# Mutating an antibody Fv against Sulfolobaceae ubiquitin

An arginine on a helix of ubiquitin from Sulfolobaceae stood out at this site, offering the antibody both a positive charge and a long stem to pack against. All structures here, and all gains, losses and ties in binding, were computed rather than measured.

Target sequence: MVKIVFEGPLSRQYGKSVEIYENSFYSIKAKLKDLGILNEKDEVKPGYIVLVGDKDIRLFTDDERVLFNNEIRVIPINHGG

Starting Fv: VH: EVKLEESGGGLVQPGGSMKLSCATSGFIDNDNDMDWVRQSPEKGLEWVAEINTEEFNYATYYAESVKGRFTISRDDSKRRVYLQMNTLRAEDTGIYYCTGVSNETHQLAYWGQGTLVTVSA VL: DVVMTQTPLSLPVSLGNQASISCRSSQSLLNSLGINNLHWYLQKPGQSPKLLIYKASNRASGVPDRFSGSGSGTDFTLKISRVEAEDLGVYFCSQSNGFELTFGSGTKLEIK

In silico complex, binder last:
């Protein structure tokens, strides 16, 4: 079971977290794409940072798995205006 | 029973500074994100800032119109939320509400009575 | 920013009659989880805003069932089936899909 945590204003939209019962990065990226946080090329959209523990999600390959104690954190970045 | 009470408003000149305080009570374990929302006749209701809980390292978020000039903070031991306002402009005039996010609805369900800030030469 | 447009701006109504208030957003508020991030607040005279309806159709705690919300995407409606004197005030819609919360300009409900 893997937990995706939504910080700040994002929690108004998604709640504080969602749980998924798969721990592969393929499944996590599919969920984040469904939520509109990743684009169709699996890139993090402008306005977000996605962390696995303290590391950027881009450091992980799709066949890797999230360790039990790590959370996926979605952090909104205030827009550049 | 949740209660929010703002203080610190008043008259200030453009370019001046002011610090608002919000006394909070009735929240369980300081586990609510807290926000400031302001209201003026010209612009209606405007969200100003949010501060998250200790679990989220007290992360802060600001409306673009106040970013760089306003700072939201909280002191959970004193059960207070603050808004430091610097470089005030006439368009910052309004009633400032301390608000709290419900963990059930995820919306601004708790509101204080507001404190008036007037920025005028 | 997501722009919220309310109509009418002023709504005179006789006590006991139905009232209907419209809110339109410049972008869809329906998220990928099937949730409409549209909310309604009432500000009674001399009071701060109070949450009435969240996520388009859910009544907040203590809100009478004569208040109902409906709609999806960009078009939303608040209905009051039998207006009472305590319902007077300004009704605001708001959205929580964008980074900044934004509010409509308000609809003032008045007794005719």
């Amino acid at each position: 079971m893997v937990k995706i945590v939504f910080e700040g204003p994002l929690s108004r939209q998604y709640g504080k977290s969602v749980e998924i019962y798969e721990n592969s990065f393929y499944s996590i990226k599919a969920k984040l794409k469904d939520l509109g946080i990743l684009n169709e090329k699996d890139e993090v959209k402008p306005g977000y940072i996605v962390l696995v523990g303290d590391k950027d999600i881009r450091l992980f390959t799709d066949d890797e798995r999230v360790l039990f104690n790590n959370e996926i954190r979605v952090i909104p970045i205030n827009h550049g205006g | 029973e949740v209660k929010l009470e703002e203080s610190g408003g008043g008259l200030v000149q453009p370019g001046g500074s002011m610090k608002l305080s919000c006394a909070t009570s009735g929240f369980i374990d300081n586990d609510n994100d807290m926000d400031w929302v302001r209201q003026s006749p010209e612009k209606g209701l405007e969200w100003v800032a949010e501060i998250n809980t200790e679990e989220f390292n007290y992360a802060t978020y600001y409306a673009e119109s106040v970013k760089g000039r306003f700072t939201i903070s909280r002191d959970d031991s004193k059960r207070r939320v603050y808004l430091q306002m610097n470089t005030l402009r006439a368009e910052d005039t309004g009633i400032y509400y301390c608000t709290g996010v419900s963990n059930e609805t995820h919306q601004l369900a708790y509101w204080g009575q507001g404190t008036l800030v007037t920025v005028s030469a | 920013d997501v722009v919220m447009t309310q109509t009418p701006l002023s709504l005179p109504v006789s006590l006991g009659n139905q009232a209907s208030i419209s809110c339109r957003s410049s972008q869809s508020l329906l998220n990928s989880l099937g949730i409409n991030n549209l909310h309604w607040y009432l500000q009674k005279p001399g009071q701060s805003p109070k949450l009435l309806i969240y996520k388009a159709s859910n009544r907040a705690s203590g809100v009478p069932d004569r208040f109902s919300g409906s709609g999806s995407g960009t078009d939303f409606t608040l209905k009051i089936s039998r207006v009472e004197a305590e319902d007077l005030g300004v009704y605001f819609c708001s959205q929580s899909n964008g980074f900044e919360l934004t509010f409509g300009s308000g609809t003032k409900l008045e007794i005719k």

Antibody residues are labelled VH or VL and numbered sequentially along each chain; unlabelled residues are the target's. Initially that arginine, Arg12, formed salt bridges with VH Asp35 and VH Glu50 and lay against VH His106, VL Ser96 and VL Leu101. Each mutant was built on the current lead, the best design so far, and compared with it.

1. The VH Asp33Asn/VL Ser96Arg/VL Phe99Val mutant was predicted to bind more weakly than the starting design. VH Asp33 had paired with Lys16, VL Ser96 had touched Arg12, and VL Phe99 had covered Pro9 and Asn78. No reliable pose emerged, but a lost charge pair, repulsion between arginines and reduced packing were all plausible costs.

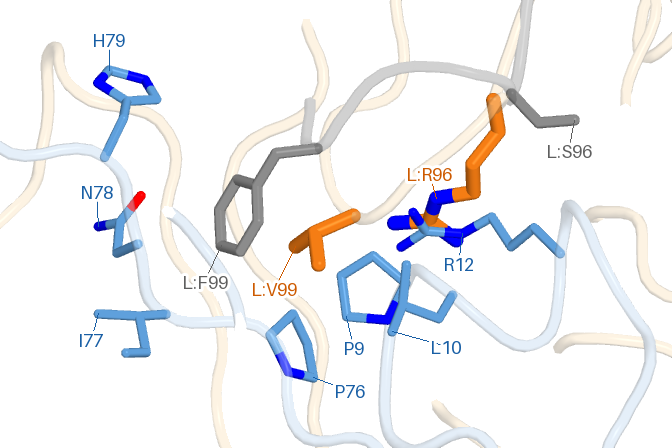
VL Phe99Val and VL Ser96Arg, overlaid on the earlier pose near Pro9, Arg12 and Asn78, with old side chains gray, new ones orange and target residues blue. Only one of the repeated predictions is pictured each time, with dashes for its possible hydrogen bonds; the text goes by what most predictions agree on, which may be fewer bonds.

2. Predicted binding after VH Asp35Asn/VH His106Phe was essentially unchanged. The neutral VH Asn35 only grazed Arg12, while the ring at VH 106, in CDR-H3, shifted from Arg12 and Gly15 to Gly15 and Lys16. New packing of VH Tyr62 on Gly80 and VL Ser32 on Leu35 may have offset the lost salt bridge.

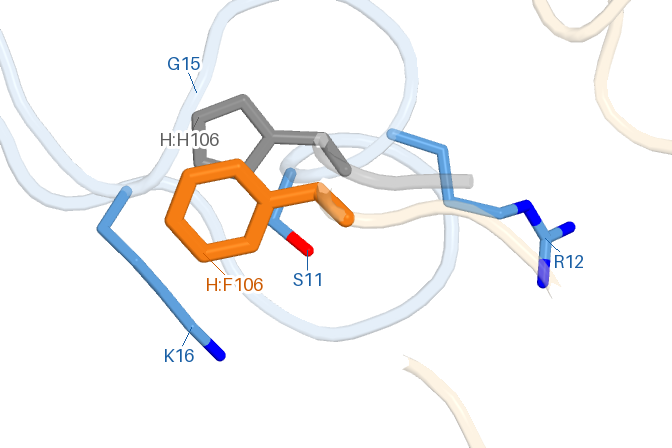
VH His106Phe beside Ser11, Arg12, Gly15 and Lys16.

3. For VH Asp35Asn/VH Asn57His, the prediction moved neither up nor down appreciably. VH 57, previously without steady contact, merely brushed Arg73. The salt bridge from VH 35 was again lost without a net penalty, perhaps because VH Glu50 could still balance Arg12.

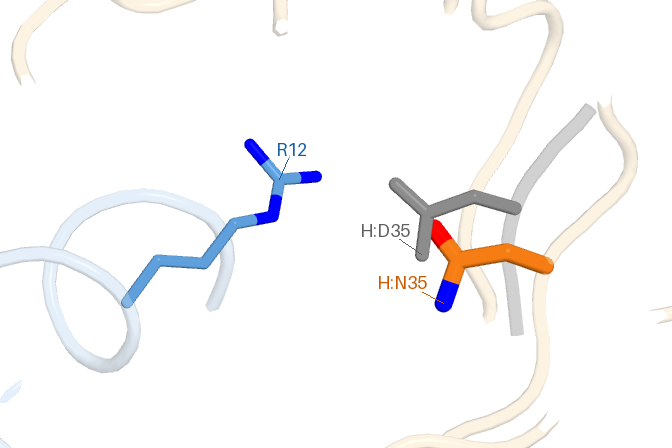
VH Asp35Asn beside Arg12.

4. The VH Asn52Leu/VL Asn37Phe mutant was a weaker predicted binder than the current lead. VH Asn52 had lightly touched Gly8, and VL Asn37 had skimmed Arg12 and Gln13. The aromatic ring may have crowded the helix, but the mutant could not be placed reliably enough to tell.

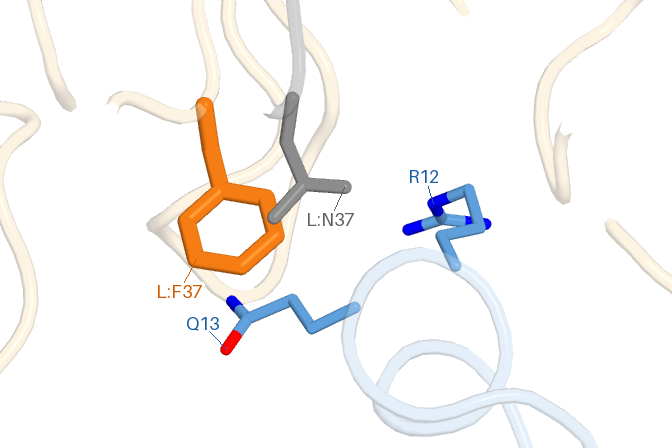
VL Asn37Phe beside Arg12 and Gln13.

5. Modelled binding after VL Ser96Trp/VL Phe99Gln was reduced, and the pose was uncertain. These CDR-L3 mutations put a bulky indole where serine had fitted against Arg12, and a polar amide where phenylalanine had covered Pro9 and Asn78. Either could have spoiled the fit.

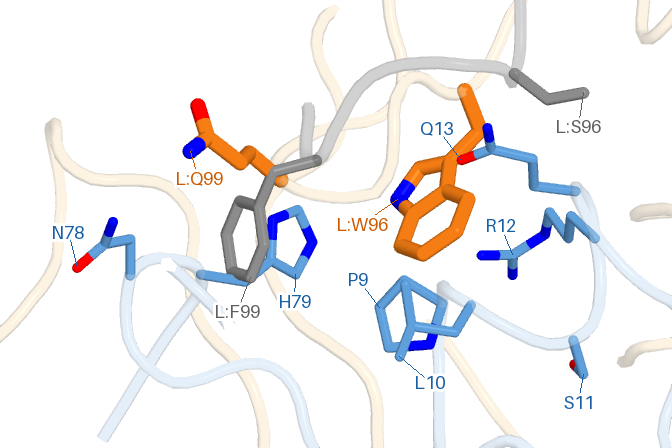
VL Ser96Trp and VL Phe99Gln near Pro9, Arg12, Gln13 and Asn78.

6. With VL Ser96Tyr/VL Asn97Thr, predicted binding went down, and no dependable pose was found. VL Asn97 had hydrogen-bonded to Gln13 through its backbone, which threonine could in principle also do. Suspicion therefore fell more on the enlarged side chain next to Arg12.

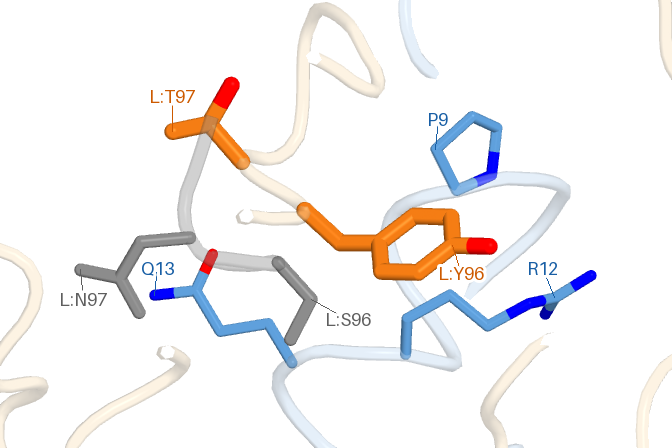
VL Ser96Tyr and VL Asn97Thr near Pro9, Arg12 and Gln13.

7. The VH Ala59Pro/VL Asn31Arg/VL Ser32Asp mutant was predicted to bind about as well as the current lead. VH Ala59 had made no steady contact, VL Asn31 had grazed Gln13, and VL Ser32 had grazed Tyr14, Asp34 and Leu35. There may have been little to lose, though the mutant's own pose was too uncertain to explain the tie.

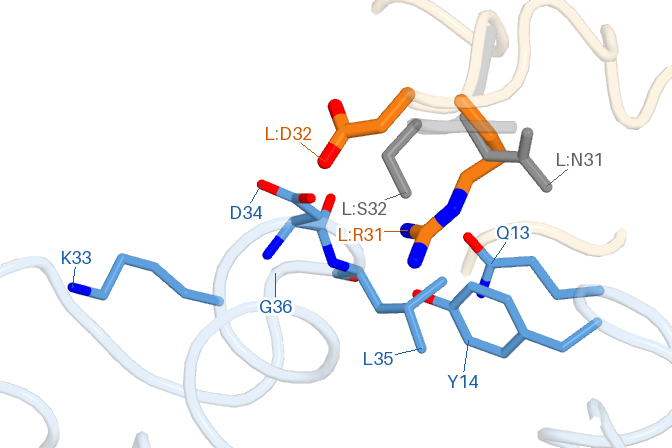
VL Asn31Arg and VL Ser32Asp, overlaid on the earlier pose near Gln13, Tyr14, Asp34 and Leu35.

8. Computed binding after VH Asp35Ser/VL Ser96Asn was reduced, with no trustworthy pose. Both original residues had contacted Arg12. Since losing the charge at VH 35 had been tolerated before, the larger residue at VL 96 was a likely culprit, although serine at VH 35 could also have left a gap.

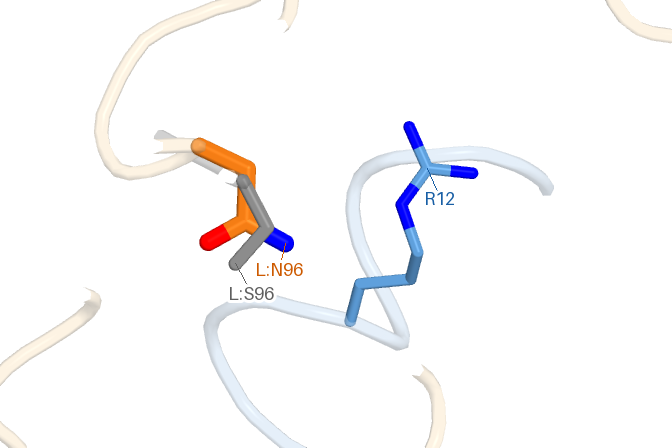
VL Ser96Asn beside Arg12.

9. For VL Ser32Glu/VL Asn37Lys/VL Phe99Leu, the predicted direction was downward. The mutations brought an acid near Asp34 and a base near Arg12, and removed the ring from Pro9 and Asn78. Like-charge repulsion or poorer packing could have been responsible, but no settled pose was available to check.

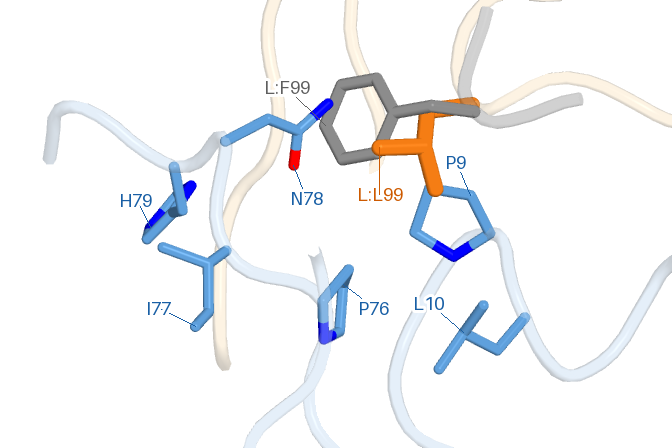
VL Phe99Leu near Pro9 and Asn78.

10. The VH Asn52Leu/VH Phe56Lys/VH His106Asn mutant was a far stronger predicted binder and became the current lead. In CDR-H2, VH Leu52 packed on Gly8, which asparagine had only brushed; glycine leaves room for such a close approach. VH 56 left Val5 and Lys16 to lie against Glu7, a suitable neighbour for lysine. VH Asn106 touched Ser11, Arg12, Gly15 and Lys16 only lightly.

Elsewhere, VH Asp33 lost its salt bridge to Lys16 and VH Tyr61 left Gly8. The framework gained a hold on the target's tail: VH Tyr61 hydrogen-bonded to the Pro76 backbone, while VH Lys67 packed on His79 and bonded to its backbone. No single mutation could be credited, but the return of VH Leu52 suggested that its partner, or its context, had caused the decline in mutant 4.

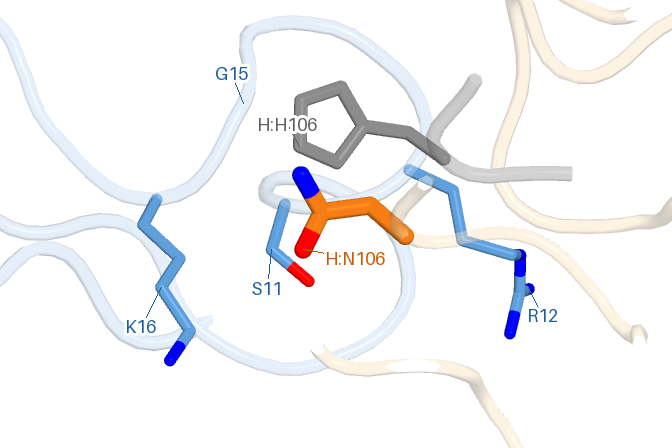
VH His106Asn beside Ser11, Arg12, Gly15 and Lys16.

11. Predicted binding after VH Asp33Arg/VH Leu52Ser/VH Asn57Val fell sharply, leaving no credible pose. In the current lead, VH Asp33 only skimmed Gly8 and VH Asn57 had no steady contact. Serine probably sacrificed the leucine's packing on Gly8, and the new arginine may have been unwelcome near Arg12.

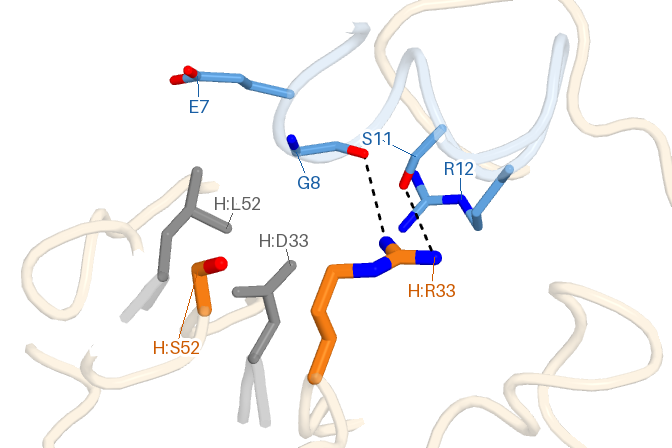
VH Asp33Arg and VH Leu52Ser near Glu7, Gly8, Ser11 and Arg12.

12. With VH Leu52Ile/VL Gly98Ser, the prediction dropped steeply. Isoleucine still packed on Gly8, and neither residue at VL 98 made steady contact. VH Lys56 gained a salt bridge to Glu7 but came near the positive Arg73, while VH Tyr61 lost its bond to Pro76 and VL Ile35 left Tyr14. Altered branching or lost glycine flexibility may have shifted the fit, but the local contacts did not explain so large a fall.

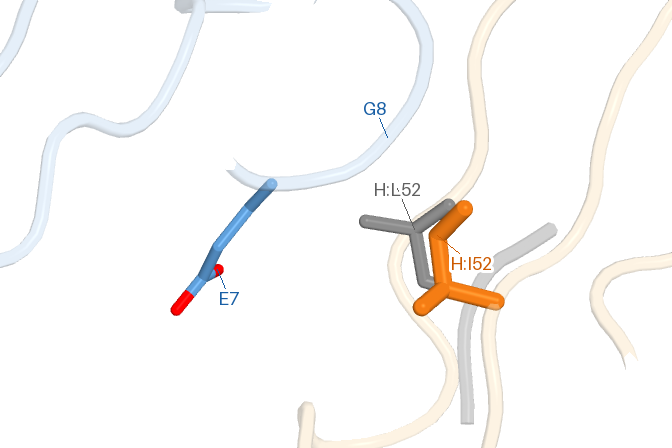
VH Leu52Ile beside Glu7 and Gly8.

13. The VH Asp33Glu/VL Asn37Gly/VL Leu101Asn mutant was expected to bind far more weakly than the current lead, and its pose was unresolved. VH Asp33 had been marginal, but VL Asn37 had packed on Gln13 and bonded to its backbone, and VL Leu101 had rested on Arg12. Glycine and a polar amide probably supported this helix poorly.

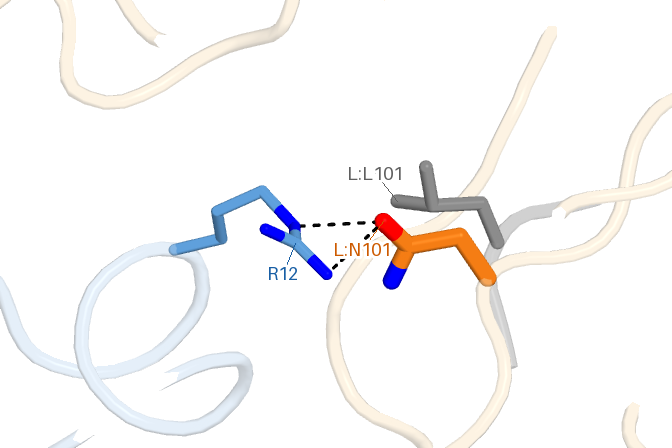
VL Leu101Asn beside Arg12.

14. Modelled binding after VL Ser96Asn/VL Leu101Phe was greatly reduced. Serine had packed on Arg12 and hydrogen-bonded to its backbone, whereas asparagine only grazed Arg12 and Gln13. VL Phe101 still touched Arg12, and the VL Gly98 backbone gained a bond to Gln13. However, VH Asp35 lost its salt bridge and VH Lys67 its packing on His79, suggesting that the larger side chains had disturbed the seating of Arg12.

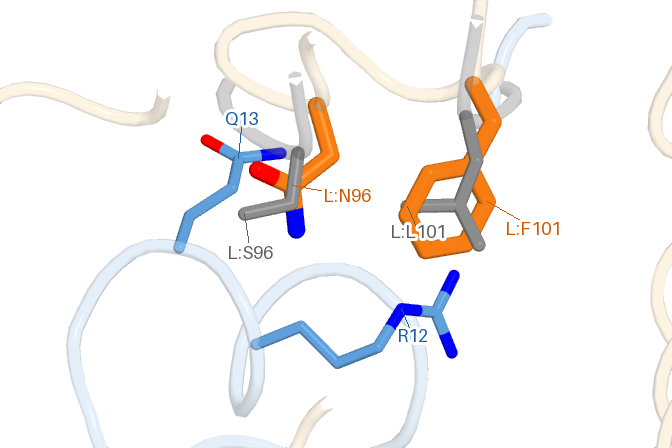
VL Ser96Asn and VL Leu101Phe beside Arg12 and Gln13.

15. For VL Ile35Asn/VL Asn37Val, predicted binding went up, making this the current lead. In CDR-L1, VL 35 gave up its packing on Tyr14. VL Val37 still packed on Gln13 but could not keep the hydrogen bond to its backbone, while VL Asn97 gained a bond to Gln13. The compact valine may have helped position that glutamine, although neither mutation was tried alone.

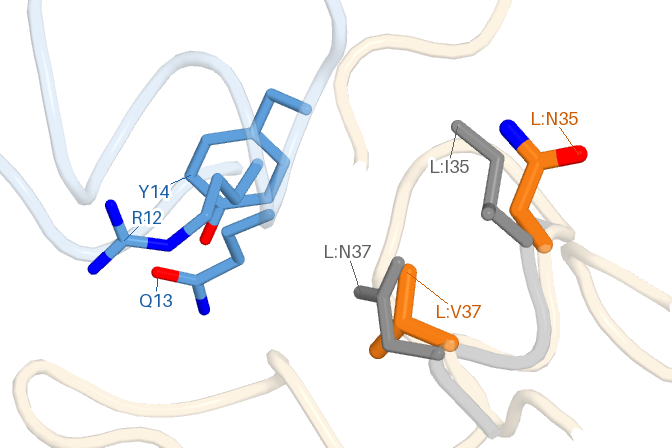
VL Asn37Val and VL Ile35Asn near Arg12, Gln13 and Tyr14.

16. The VL Ala60Leu/VL Leu101Pro mutant was little different from the current lead in predicted binding and was not kept. VL 60 made no steady contact either way, and proline preserved nonpolar packing on Arg12. VH Lys67 lost contact with Gly80 and VL Val37 with Gln13, without evident cost.

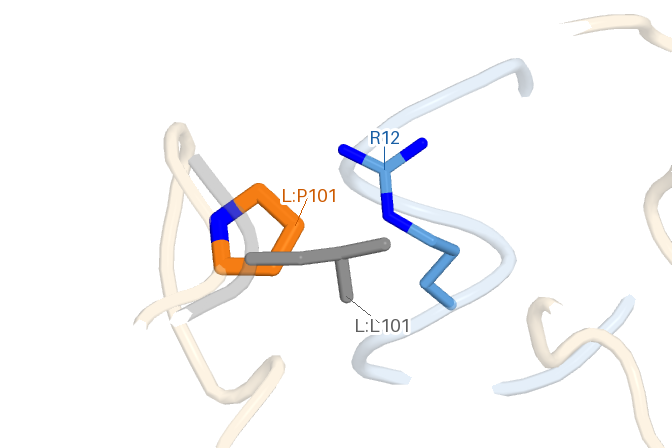
VL Leu101Pro beside Arg12.

The best design was mutant 15, carrying VH Asn52Leu/VH Phe56Lys/VH His106Asn/VL Ile35Asn/VL Asn37Val. Its predicted binding was far better than the start's, and its interface was modelled with moderate confidence.

Final Fv: VH: EVKLEESGGGLVQPGGSMKLSCATSGFIDNDNDMDWVRQSPEKGLEWVAEILTEEKNYATYYAESVKGRFTISRDDSKRRVYLQMNTLRAEDTGIYYCTGVSNETNQLAYWGQGTLVTVSA VL: DVVMTQTPLSLPVSLGNQASISCRSSQSLLNSLGNNVLHWYLQKPGQSPKLLIYKASNRASGVPDRFSGSGSGTDFTLKISRVEAEDLGVYFCSQSNGFELTFGSGTKLEIK

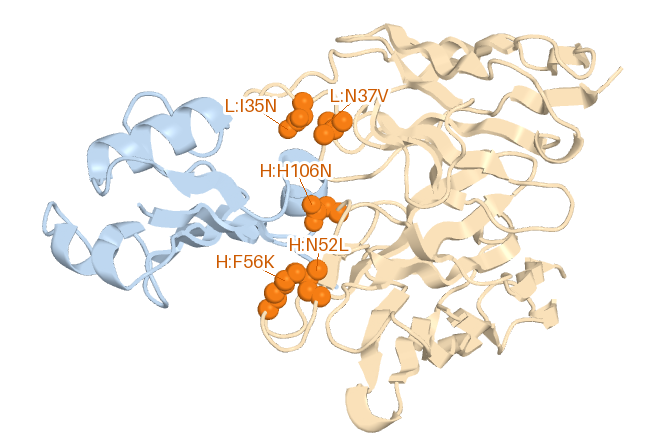
The final complex, with the target pale blue, the binder pale orange and side chains that differ from the start as orange spheres.

The predictions favored a snug enclosure for Arg12: acids at VH 35 and VH 50, backbone hydrogen bonds from VH Gln107 and the small VL Ser96, and leucine or proline at VL 101. The charge at VH 35 appeared negotiable, at least in the starting design. Around this core, they favored leucine at VH 52 on Gly8, lysine at VH 56 by Glu7, a ring at VL 99 over Pro9, and valine at VL 37 with asparagine at VL 97 for Gln13. VL Leu33 covered Tyr14, Val18 and Leu35, while VH Tyr61, VH Tyr62 and VH Lys67 held the tail through packing and hydrogen bonds.

They disfavored enlarging VL 96, removing the ring at VL 99, replacing VH Leu52 with serine or isoleucine, and placing bulk or positive charge beside Arg12. Because every mutant combined mutations, these preferences remained inferences from groups of changes.